Reshaping a minibinder against ATPase P

The starting design was a 63-residue minibinder with three helices and three strands, and it had no reliably predicted way of sitting on its target, ATPase P from Bacillota (possibly a single domain of that protein). All structures and effects on binding described here are a prediction model's educated guesses, and none was measured.

Target sequence: MDKVLVYDIPGRGTLEIRHLVLDLNGTIAFQGKIRESTRRLINELSRRVKVYVLTADTRGKAHHLCSSLEAEVCLIEKGREKEGKAEFIREKGSGETIALGNGDNDQLMLEASLLGIVVLGEEGCSVPSLLKADMVVKDVDTALGILLDPDTLKATLRG

Starting binder: MSDASFLSFKGGRDIVLALDEESARVLARILARHGWSLTSASRRGALSRWRLRRNGEFRVLRR

Predicted complex (target, then binder):
């Protein structure tokens, strides 16, 4: 059962996305909470692409926050978050991966991903991450909504 | 995707701002000071979509 999102982008080719990688705190979670609308969008995407949530939080805290998400929660080594997130992207296959982040620790994974999306949200984003991203989106629900609709992503990325 | 195809796609120095128009304008102005140029703009619903291309990290035209 191979989940693949396919986007045909005029002038850029066909993107075959097998991995959607989401940073937790600051990206899909704000003040320790994930909005219900965000949970629904993630779970809808999980039917079409393999979804991962990356965090350096403790296992218990991560499982509590992500308990209703249809996503694989992956713990990143504290003190090496920037490098560890990028290594995760490369292990999954950079050319098949979309990543969402906002913080300084996300900059290398956004750069390593085929499509790196920085989300401003209510916490803002780090400037290094913004400058390494391919796309800047106002909030996470808007970003996830764009990914759910191939025509919307096509319109967003076409020249 | 092969490494060559990945570099071809990613090696374009484009960024897309999918923001409200005021935020897009502010950020595009900042990016312009760092060598980015607006190449297209469109609006879809409440979001403006601005595409910018970076012309190089050492734009000497800043003189």
């Amino acid at each position: 059962m191979d989940k693949v999102l396919v986007y045909d982008i005029p002038g850029r080719g066909t993107l075959e996305i097998r991995h959607l990688v989401l940073d937790l705190n600051g990206t899909i979670a704000f003040q320790g909470k994930i909005r219900e609308s965000t949970r629904r969008l993630i779970n809808e995407l999980s039917r079409r692409v393999k979804v991962y949530v990356l965090t350096a939080d403790t296992r218990g805290k991560a499982h509590h926050l992500c308990s209703s998400l249809e996503a694989e929660v992956c713990l990143i080594e504290k003190g090496r978050e920037k490098e560890g997130k990028a290594e995760f992207i490369r292990e999954k296959g950079s050319g098949e991966t979309i990543a969402l982040g906002n913080g300084d620790n996300d900059q290398l994974m956004l750069e390593a991903s085929l499509l790196g999306i920085v989300v401003l949200g209510e916490e803002g984003c780090s400037v290094p991450s913004l400058l390494k991203a391919d796309m800047v989106v106002k909030d996470v629900d808007t970003a996830l909504g764009i990914l759910l609709d191939p025509d919307t992503l096509k319109a967003t990325l076409r020249g | 995707m092969s490494d060559a195809s990945f570099l071809s796609f990613k090696g374009g120095r484009d960024i897309v701002l999918a923001l409200d128009e005021e935020s897009a304008r502010v950020l595009a102005r900042i990016l312009a000071r760092h060598g980015w140029s607006l190449t297209s703009a469109s609006r879809r619903g409440a979001l403006s979509r601005w595409r910018l291309r970076r012309n190089g990290e050492f734009r000497v035209l800043r003189r």

Each mutant carried one or two substitutions in the binder and was compared with the reference, the best design up to that point.

1. Asp20Val reduced predicted binding. It traded a negative charge in a binder loop for a branched, hydrophobic side chain. Neither version settled into a definite position on the target, so no contacts could explain the drop.

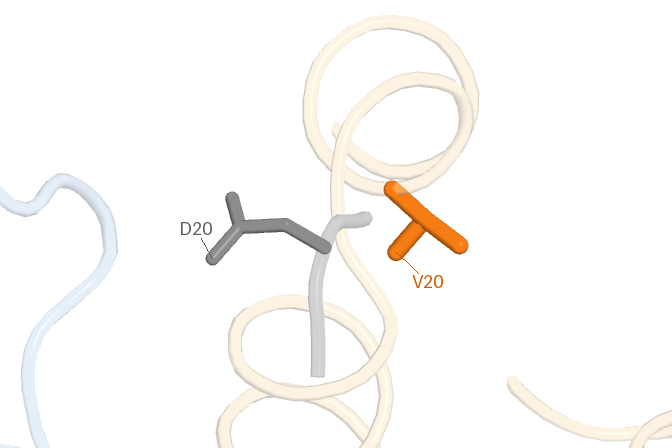
Asp20Val, with the old binder laid onto the new pose and no target residue near enough to draw; close-ups show the old side chain in gray, the new in orange and target residues in blue. These views use one predicted model apiece and draw its polar contacts as dashes; the text follows the consensus of the predictions, so the two can differ.

2. Ala18Pro together with Val60Ala also reduced predicted binding. The pair put a proline in the binder's first strand and trimmed a hydrophobic side chain in its third helix. Either might have unsettled the fold, but the docking remained too uncertain to tell.

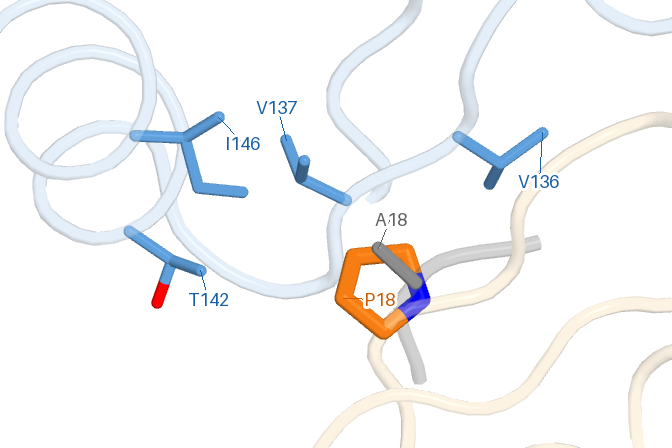
Ala18Pro beside target residues Val136, Val137, Thr142 and Ile146.

3. Ser23Ala left predicted binding essentially unchanged. Removing a hydroxyl from the second helix was a mild change, and alanine generally suits helices, but the binder still had no clear resting place.

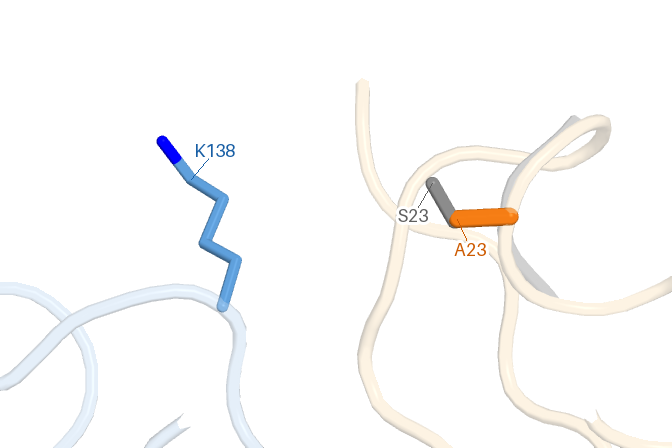
Ser23Ala beside the target's Lys138.

4. With Leu17Pro and Leu47Met, predicted binding was reduced. Methionine is a fairly gentle replacement for leucine in the third strand, whereas proline fits poorly within a strand such as the first. That made Leu17Pro the likelier cause, though it was not tested separately and no dependable interface emerged.

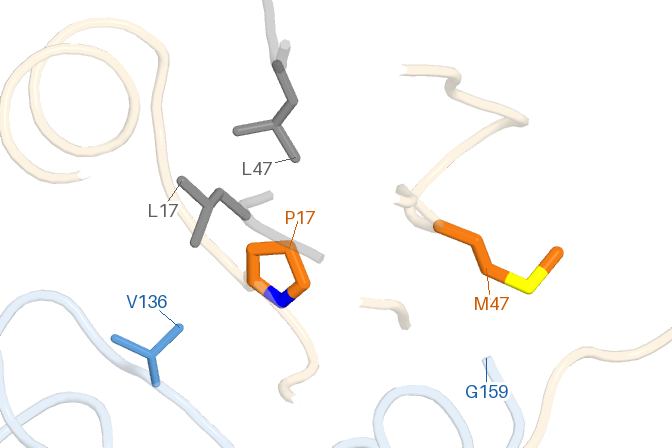
Leu47Met and Leu17Pro, with the old binder laid onto the new pose and target residues Val136 and Gly159 drawn.

5. Ala18Pro on its own reduced predicted binding, so the proline could do harm without Val60Ala. Proline lacks the backbone NH that a strand uses to pair with a neighbor, and it restricts the chain's shape. This was a plausible explanation, although the binder's placement was again unresolved.

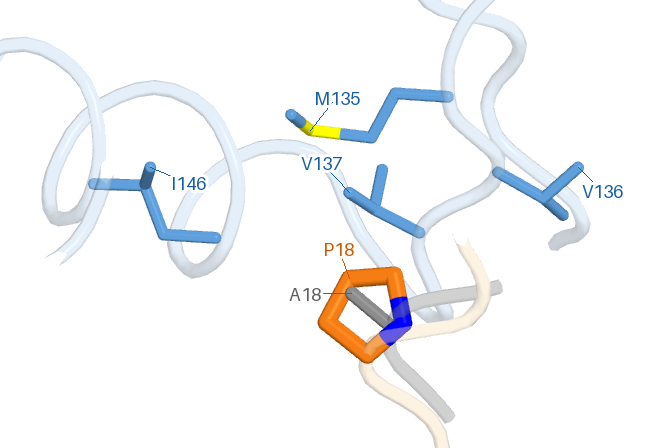
Ala18Pro beside target residues Met135, Val136, Val137 and Ile146.

6. Arg44Tyr and Arg49Lys made no appreciable difference to predicted binding. The first replaced a positive charge with an aromatic ring in the second strand, and the second kept the charge in the third. With no settled interface, this said little about either position.

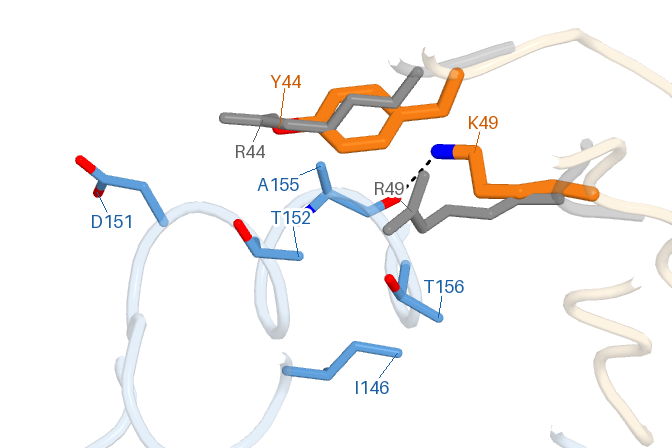
Arg49Lys and Arg44Tyr with target residues Ile146, Asp151, Thr152, Ala155 and Thr156.

7. After Phe9Trp and Glu57Pro, predicted binding stayed about level. Neither the larger ring in the first helix nor the proline in the third gave the binder a definite hold on the target.

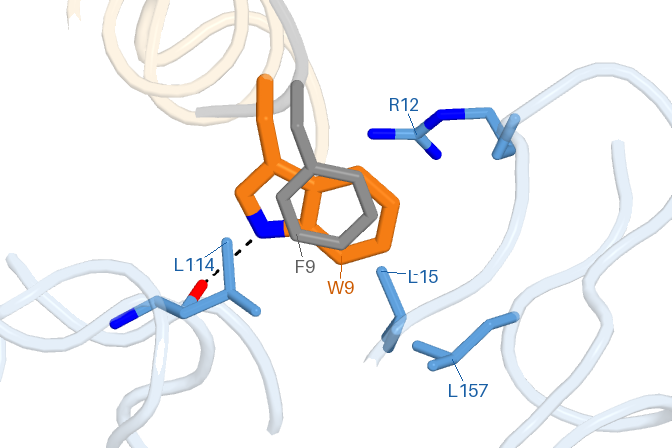
Phe9Trp near target residues Arg12, Leu15, Leu114 and Leu157.

8. Phe6Glu with Val16Glu reduced predicted binding. Two hydrophobic side chains, in the first helix and first strand, became negatively charged. Glutamate is costly to bury, which may have mattered, but there were no trustworthy contacts to check this against.

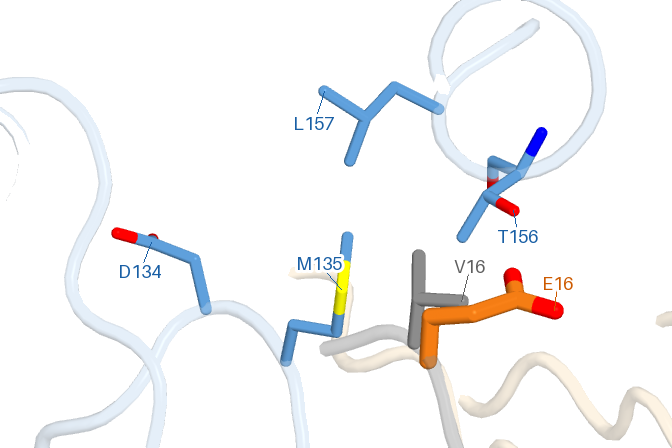
Val16Glu near target residues Asp134, Met135, Thr156 and Leu157.

9. The combination of Leu31Ser and Leu47Ile reduced predicted binding. Serine removed hydrophobic bulk from the second helix, while isoleucine only moved a branch point in the third strand. The former was the bigger chemical change, but the uncertain docking left the cause open.

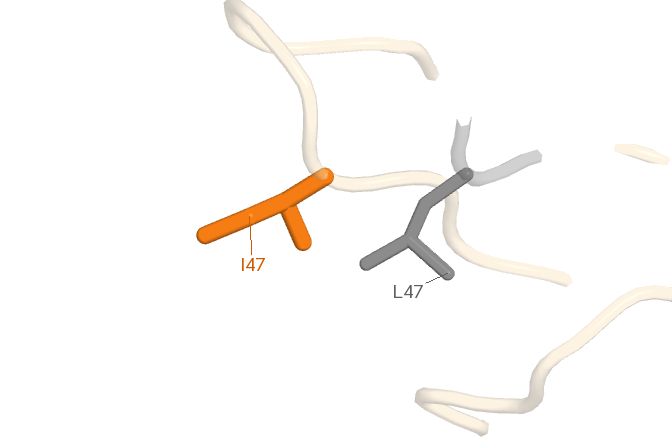
Leu47Ile, with the old binder laid onto the new pose and no target residue within drawing range.

10. Met1Trp and Ser40His left predicted binding much as it was. Adding rings at the binder's N-terminus and in its second strand did not anchor it anywhere.

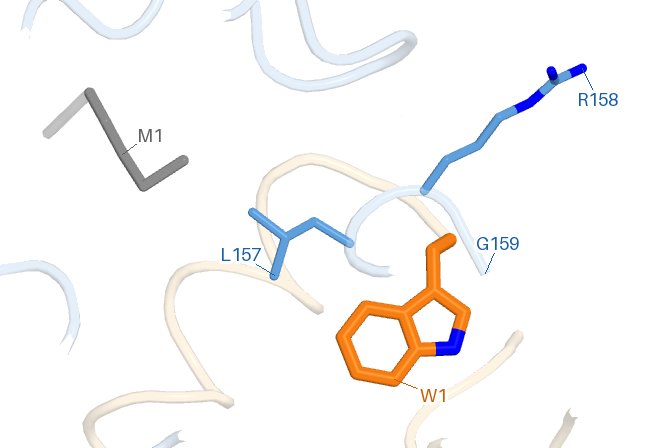
Met1Trp, with the old binder laid onto the new pose and target residues Leu157, Arg158 and Gly159 drawn.

11. Predicted binding was reduced by Leu17Ile together with Arg51Gln. One reshaped a hydrophobic side chain in the first strand, and the other removed a positive charge from the third. Without a reliable complex, the loss could not be assigned to either.

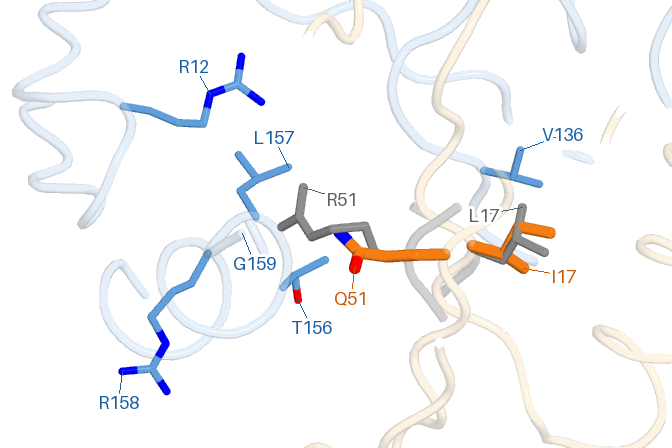
Arg51Gln and Leu17Ile with target residues Arg12, Val136 and Thr156 through Gly159.

12. Phe6Asp and Asp20Leu reduced predicted binding, with the binder still unplaced. This echoed mutant 8, which also made position 6 acidic, and mutant 1, which also made position 20 hydrophobic. Either substitution could have been responsible, and the starting design remained the reference.

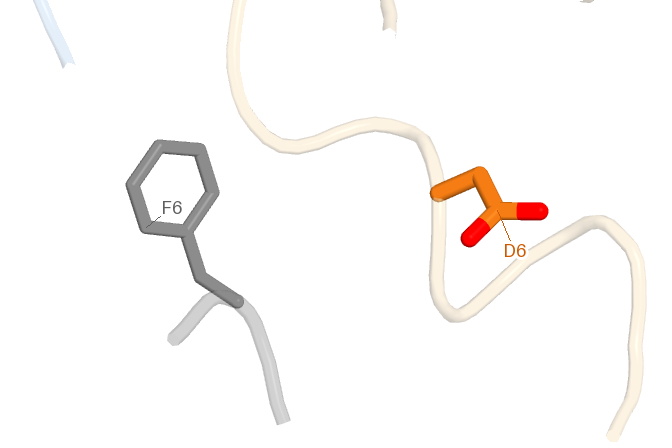
Phe6Asp, with the old binder laid onto the new pose and no target residue close enough to show.

13. Ala18Met greatly improved predicted binding and became the new reference. The binder now adopted a well-defined position, with Met18 making backbone-to-backbone hydrogen bonds to the target's Val136 and Lys138 and packing against its Val137 and Thr156. In effect, the binder's first strand paired with a target strand. Alanine has the same backbone groups, so the longer hydrophobic side chain probably helped seat the strand where those bonds could form. The pairing also offered a reason why proline had fared poorly here.

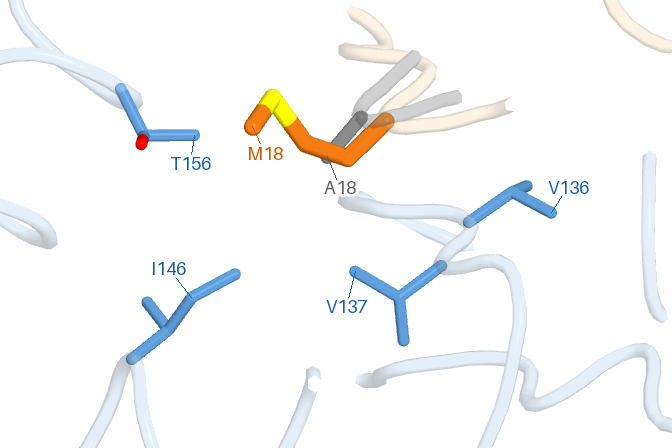
Ala18Met among target residues Val136, Val137, Ile146 and Thr156.

14. Ser23Asp sharply reduced predicted binding. The binder's Ser23 had only grazed the target's Lys138, and aspartate formed a salt bridge with it. However, the binder's Met18 lost its backbone hydrogen bond to that same lysine and exchanged packing on the target's Val137 for Ile146. The binder's Ile30 also lost contact with the target's Leu130. The salt bridge apparently came at the expense of strand pairing and hydrophobic fit, and the substitution was dropped.

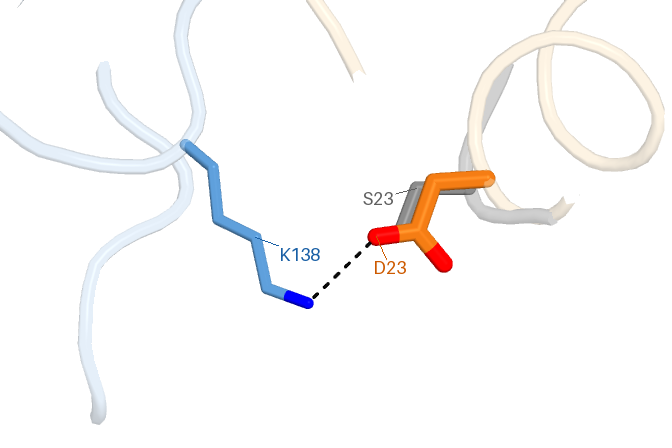
Ser23Asp beside the target's Lys138.

15. Met18Leu with His34Asn improved predicted binding, and both were carried forward. Leu18 kept the backbone bonds to the target's Val136 and Lys138, though not methionine's packing on Val137 and Thr156. In the second helix, Asn34 rested against the target's Leu131 as histidine had.

Other contacts rearranged. The binder's Arg44 gained a hydrogen bond to the target's Thr156, and its Arg49 switched from the target backbone at Ala155 to that at Thr156 and Arg158. The binder's Val16 and Arg51 lost, respectively, packing and a hydrogen bond with that threonine. The new arginine bonds may have helped, but the contacts did not clearly explain the gain or single out either substitution.

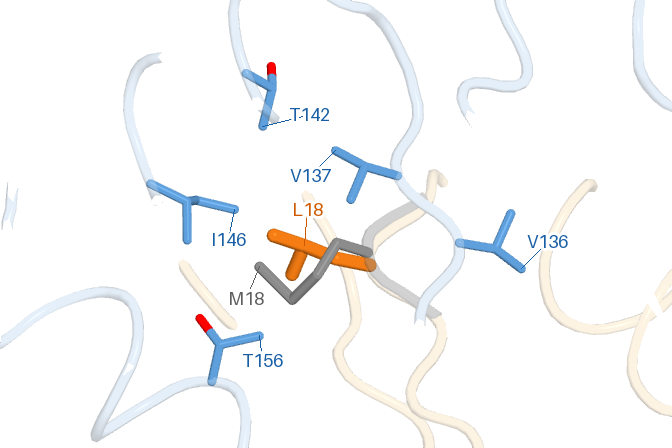
Met18Leu among target residues Val136, Val137, Thr142, Ile146 and Thr156.

16. Phe9Met and Arg44Lys improved predicted binding further, and this mutant became the reference. Both sites actually lost contacts. Phe9 had packed against the target's Arg12, Leu15, Leu114 and Leu115, whereas Met9 touched only Leu15. Arg44 had hydrogen-bonded to the target's Thr152 backbone and to Thr156, which it also packed against, whereas Lys44 merely brushed Ala155.

The gains appeared at the binder's Lys10, whose backbone now bonded to the target's Arg12 and whose side chain reached the backbone of the target's Glu111. A slimmer, more flexible neighbor may have let Lys10 settle in, although the two substitutions were never separated.

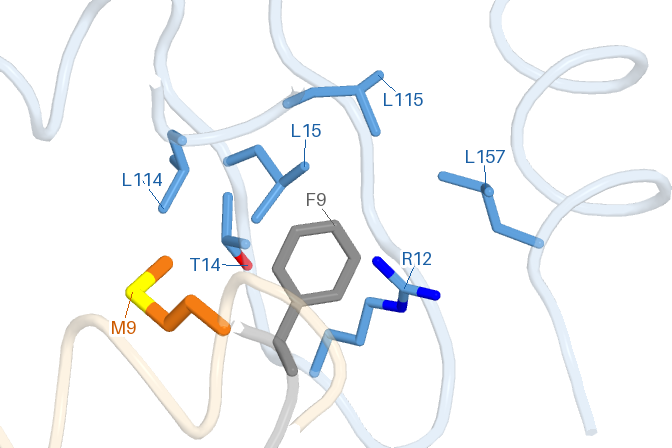
Phe9Met with target residues Arg12, Thr14, Leu15, Leu114, Leu115 and Leu157.

17. With Lys10Gln and Leu47Phe, predicted binding was reduced. Lys10 had formed a salt bridge with the target's Asp134 and hydrogen bonds to its Arg12 and to the backbone of Leu110, Glu111 and Ser113. Shorter and uncharged, Gln10 kept no lasting contact. Phe47 packed on the target's Thr142, which leucine had only skimmed, along with Lys138.

The binder also shifted. Its Phe6 left the target's Ser94, Gly95 and Ser113 for Arg12 and Leu15, and its Leu7 came against the target's Asp134. Losing a positive charge well matched to a pocket of oxygen atoms was the likeliest cause, though Leu47Phe may have contributed. Neither substitution was kept.

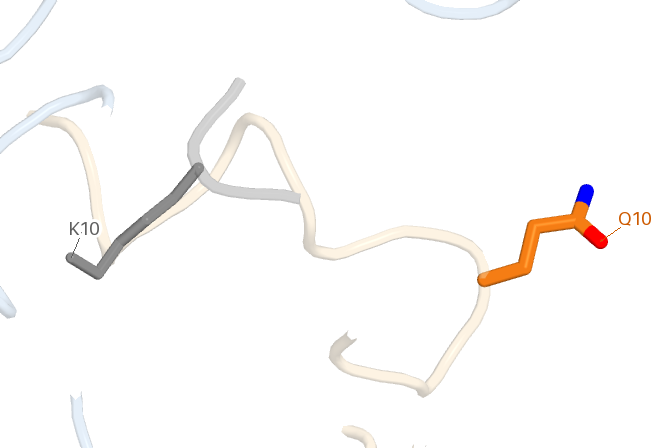
Lys10Gln, with the old binder laid onto the new pose and no target residue near enough to draw.

18. Leu18Met with Ile30Leu left predicted binding far weaker, and the binder no longer had a definite position. In the reference, Leu18 had paired with the target strand, and Ile30 had packed on the target's helical Val127 and Leu130. Since methionine at 18 had supported docking in mutant 13, suspicion fell on Ile30Leu, whose different branching may fit that hydrophobic patch poorly. The binder had changed since then, however, so methionine could not be cleared.

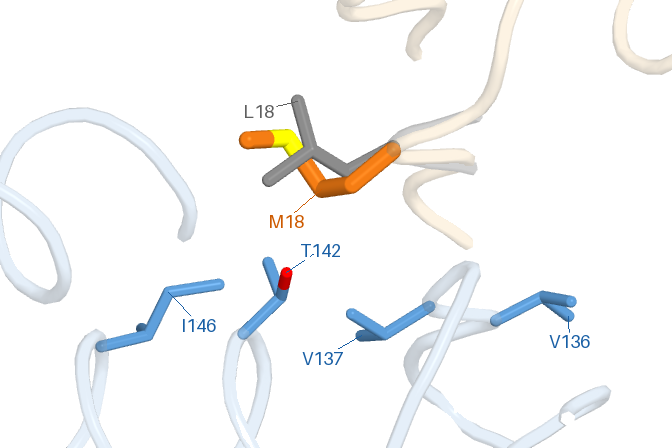
Leu18Met among target residues Val136, Val137, Thr142 and Ile146.

19. Val16Thr and Lys44Pro greatly reduced predicted binding and also erased the defined docking. Val16 had made backbone hydrogen bonds with the target's Asp134 and Val136, while Lys44 had hardly touched the target. Threonine could have made the same bonds but placed a hydroxyl where a methyl had been, and proline may have distorted the binder's second strand. Either could have undermined the interface.

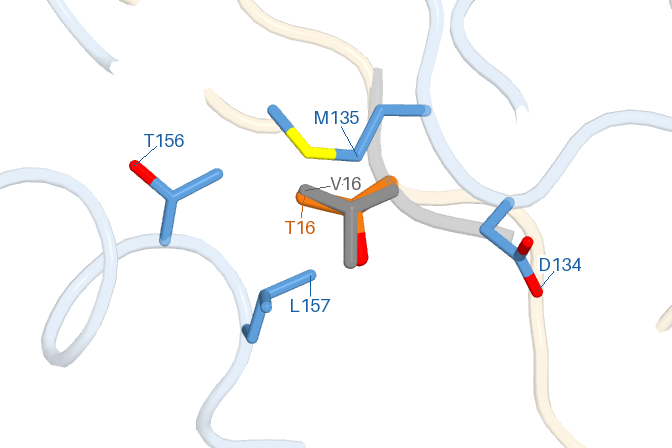
Val16Thr near target residues Asp134, Met135, Thr156 and Leu157.

The best design overall was mutant 16, which differed from the start by Phe9Met, Ala18Leu, His34Asn and Arg44Lys. Its predicted binding was greatly improved, and its interface was modelled with confidence.

Final binder: MSDASFLSMKGGRDIVLLLDEESARVLARILARNGWSLTSASRKGALSRWRLRRNGEFRVLRR

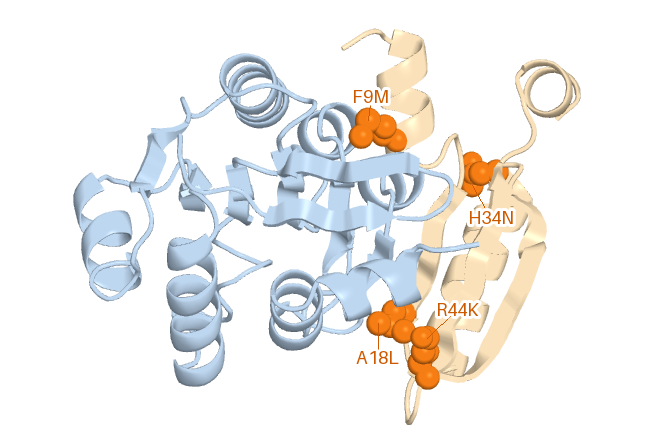
The whole final complex, with the target in pale blue, the binder in pale orange and the side chains that differ from the start as orange spheres.

For this target, the predictions favored above all a binder strand paired with the target's Asp134 to Lys138 stretch. Binder positions 16 and 18 supplied the backbone bonds, with valine at 16 and a sizeable hydrophobic residue, leucine or methionine, at 18. The binder's Ile15, Leu17 and Leu19 added packing around the target's Val136.

Beside that strand, the modelled interface relied on hydrophobic side chains. The binder's Leu27, Ile30, Leu31 and Trp36 covered the target's Leu120, Val127, Leu130 and Leu131, while its Phe6 lay against the target's Ser94, Gly95, Ser113 and Leu114. Long, positive side chains served elsewhere: the binder's Lys10 met the target's Asp134 and nearby backbone oxygens, and its Arg49 and Arg51 bonded to the target backbone from Thr156 to Arg158. Most of these roles were inferred from the structure without being tested singly.

The predictions argued most directly against proline at binder position 18, aspartate at 23 and valine at 20. Paired substitutions also cast doubt on acidic residues at 6, polar ones at 16 or 31, proline at 17 or 44, leucine at 30 and loss of the charge at 10. Overall, they favored preserving the strand pairing and the hydrophobic fit around it over adding a contact that disturbed them.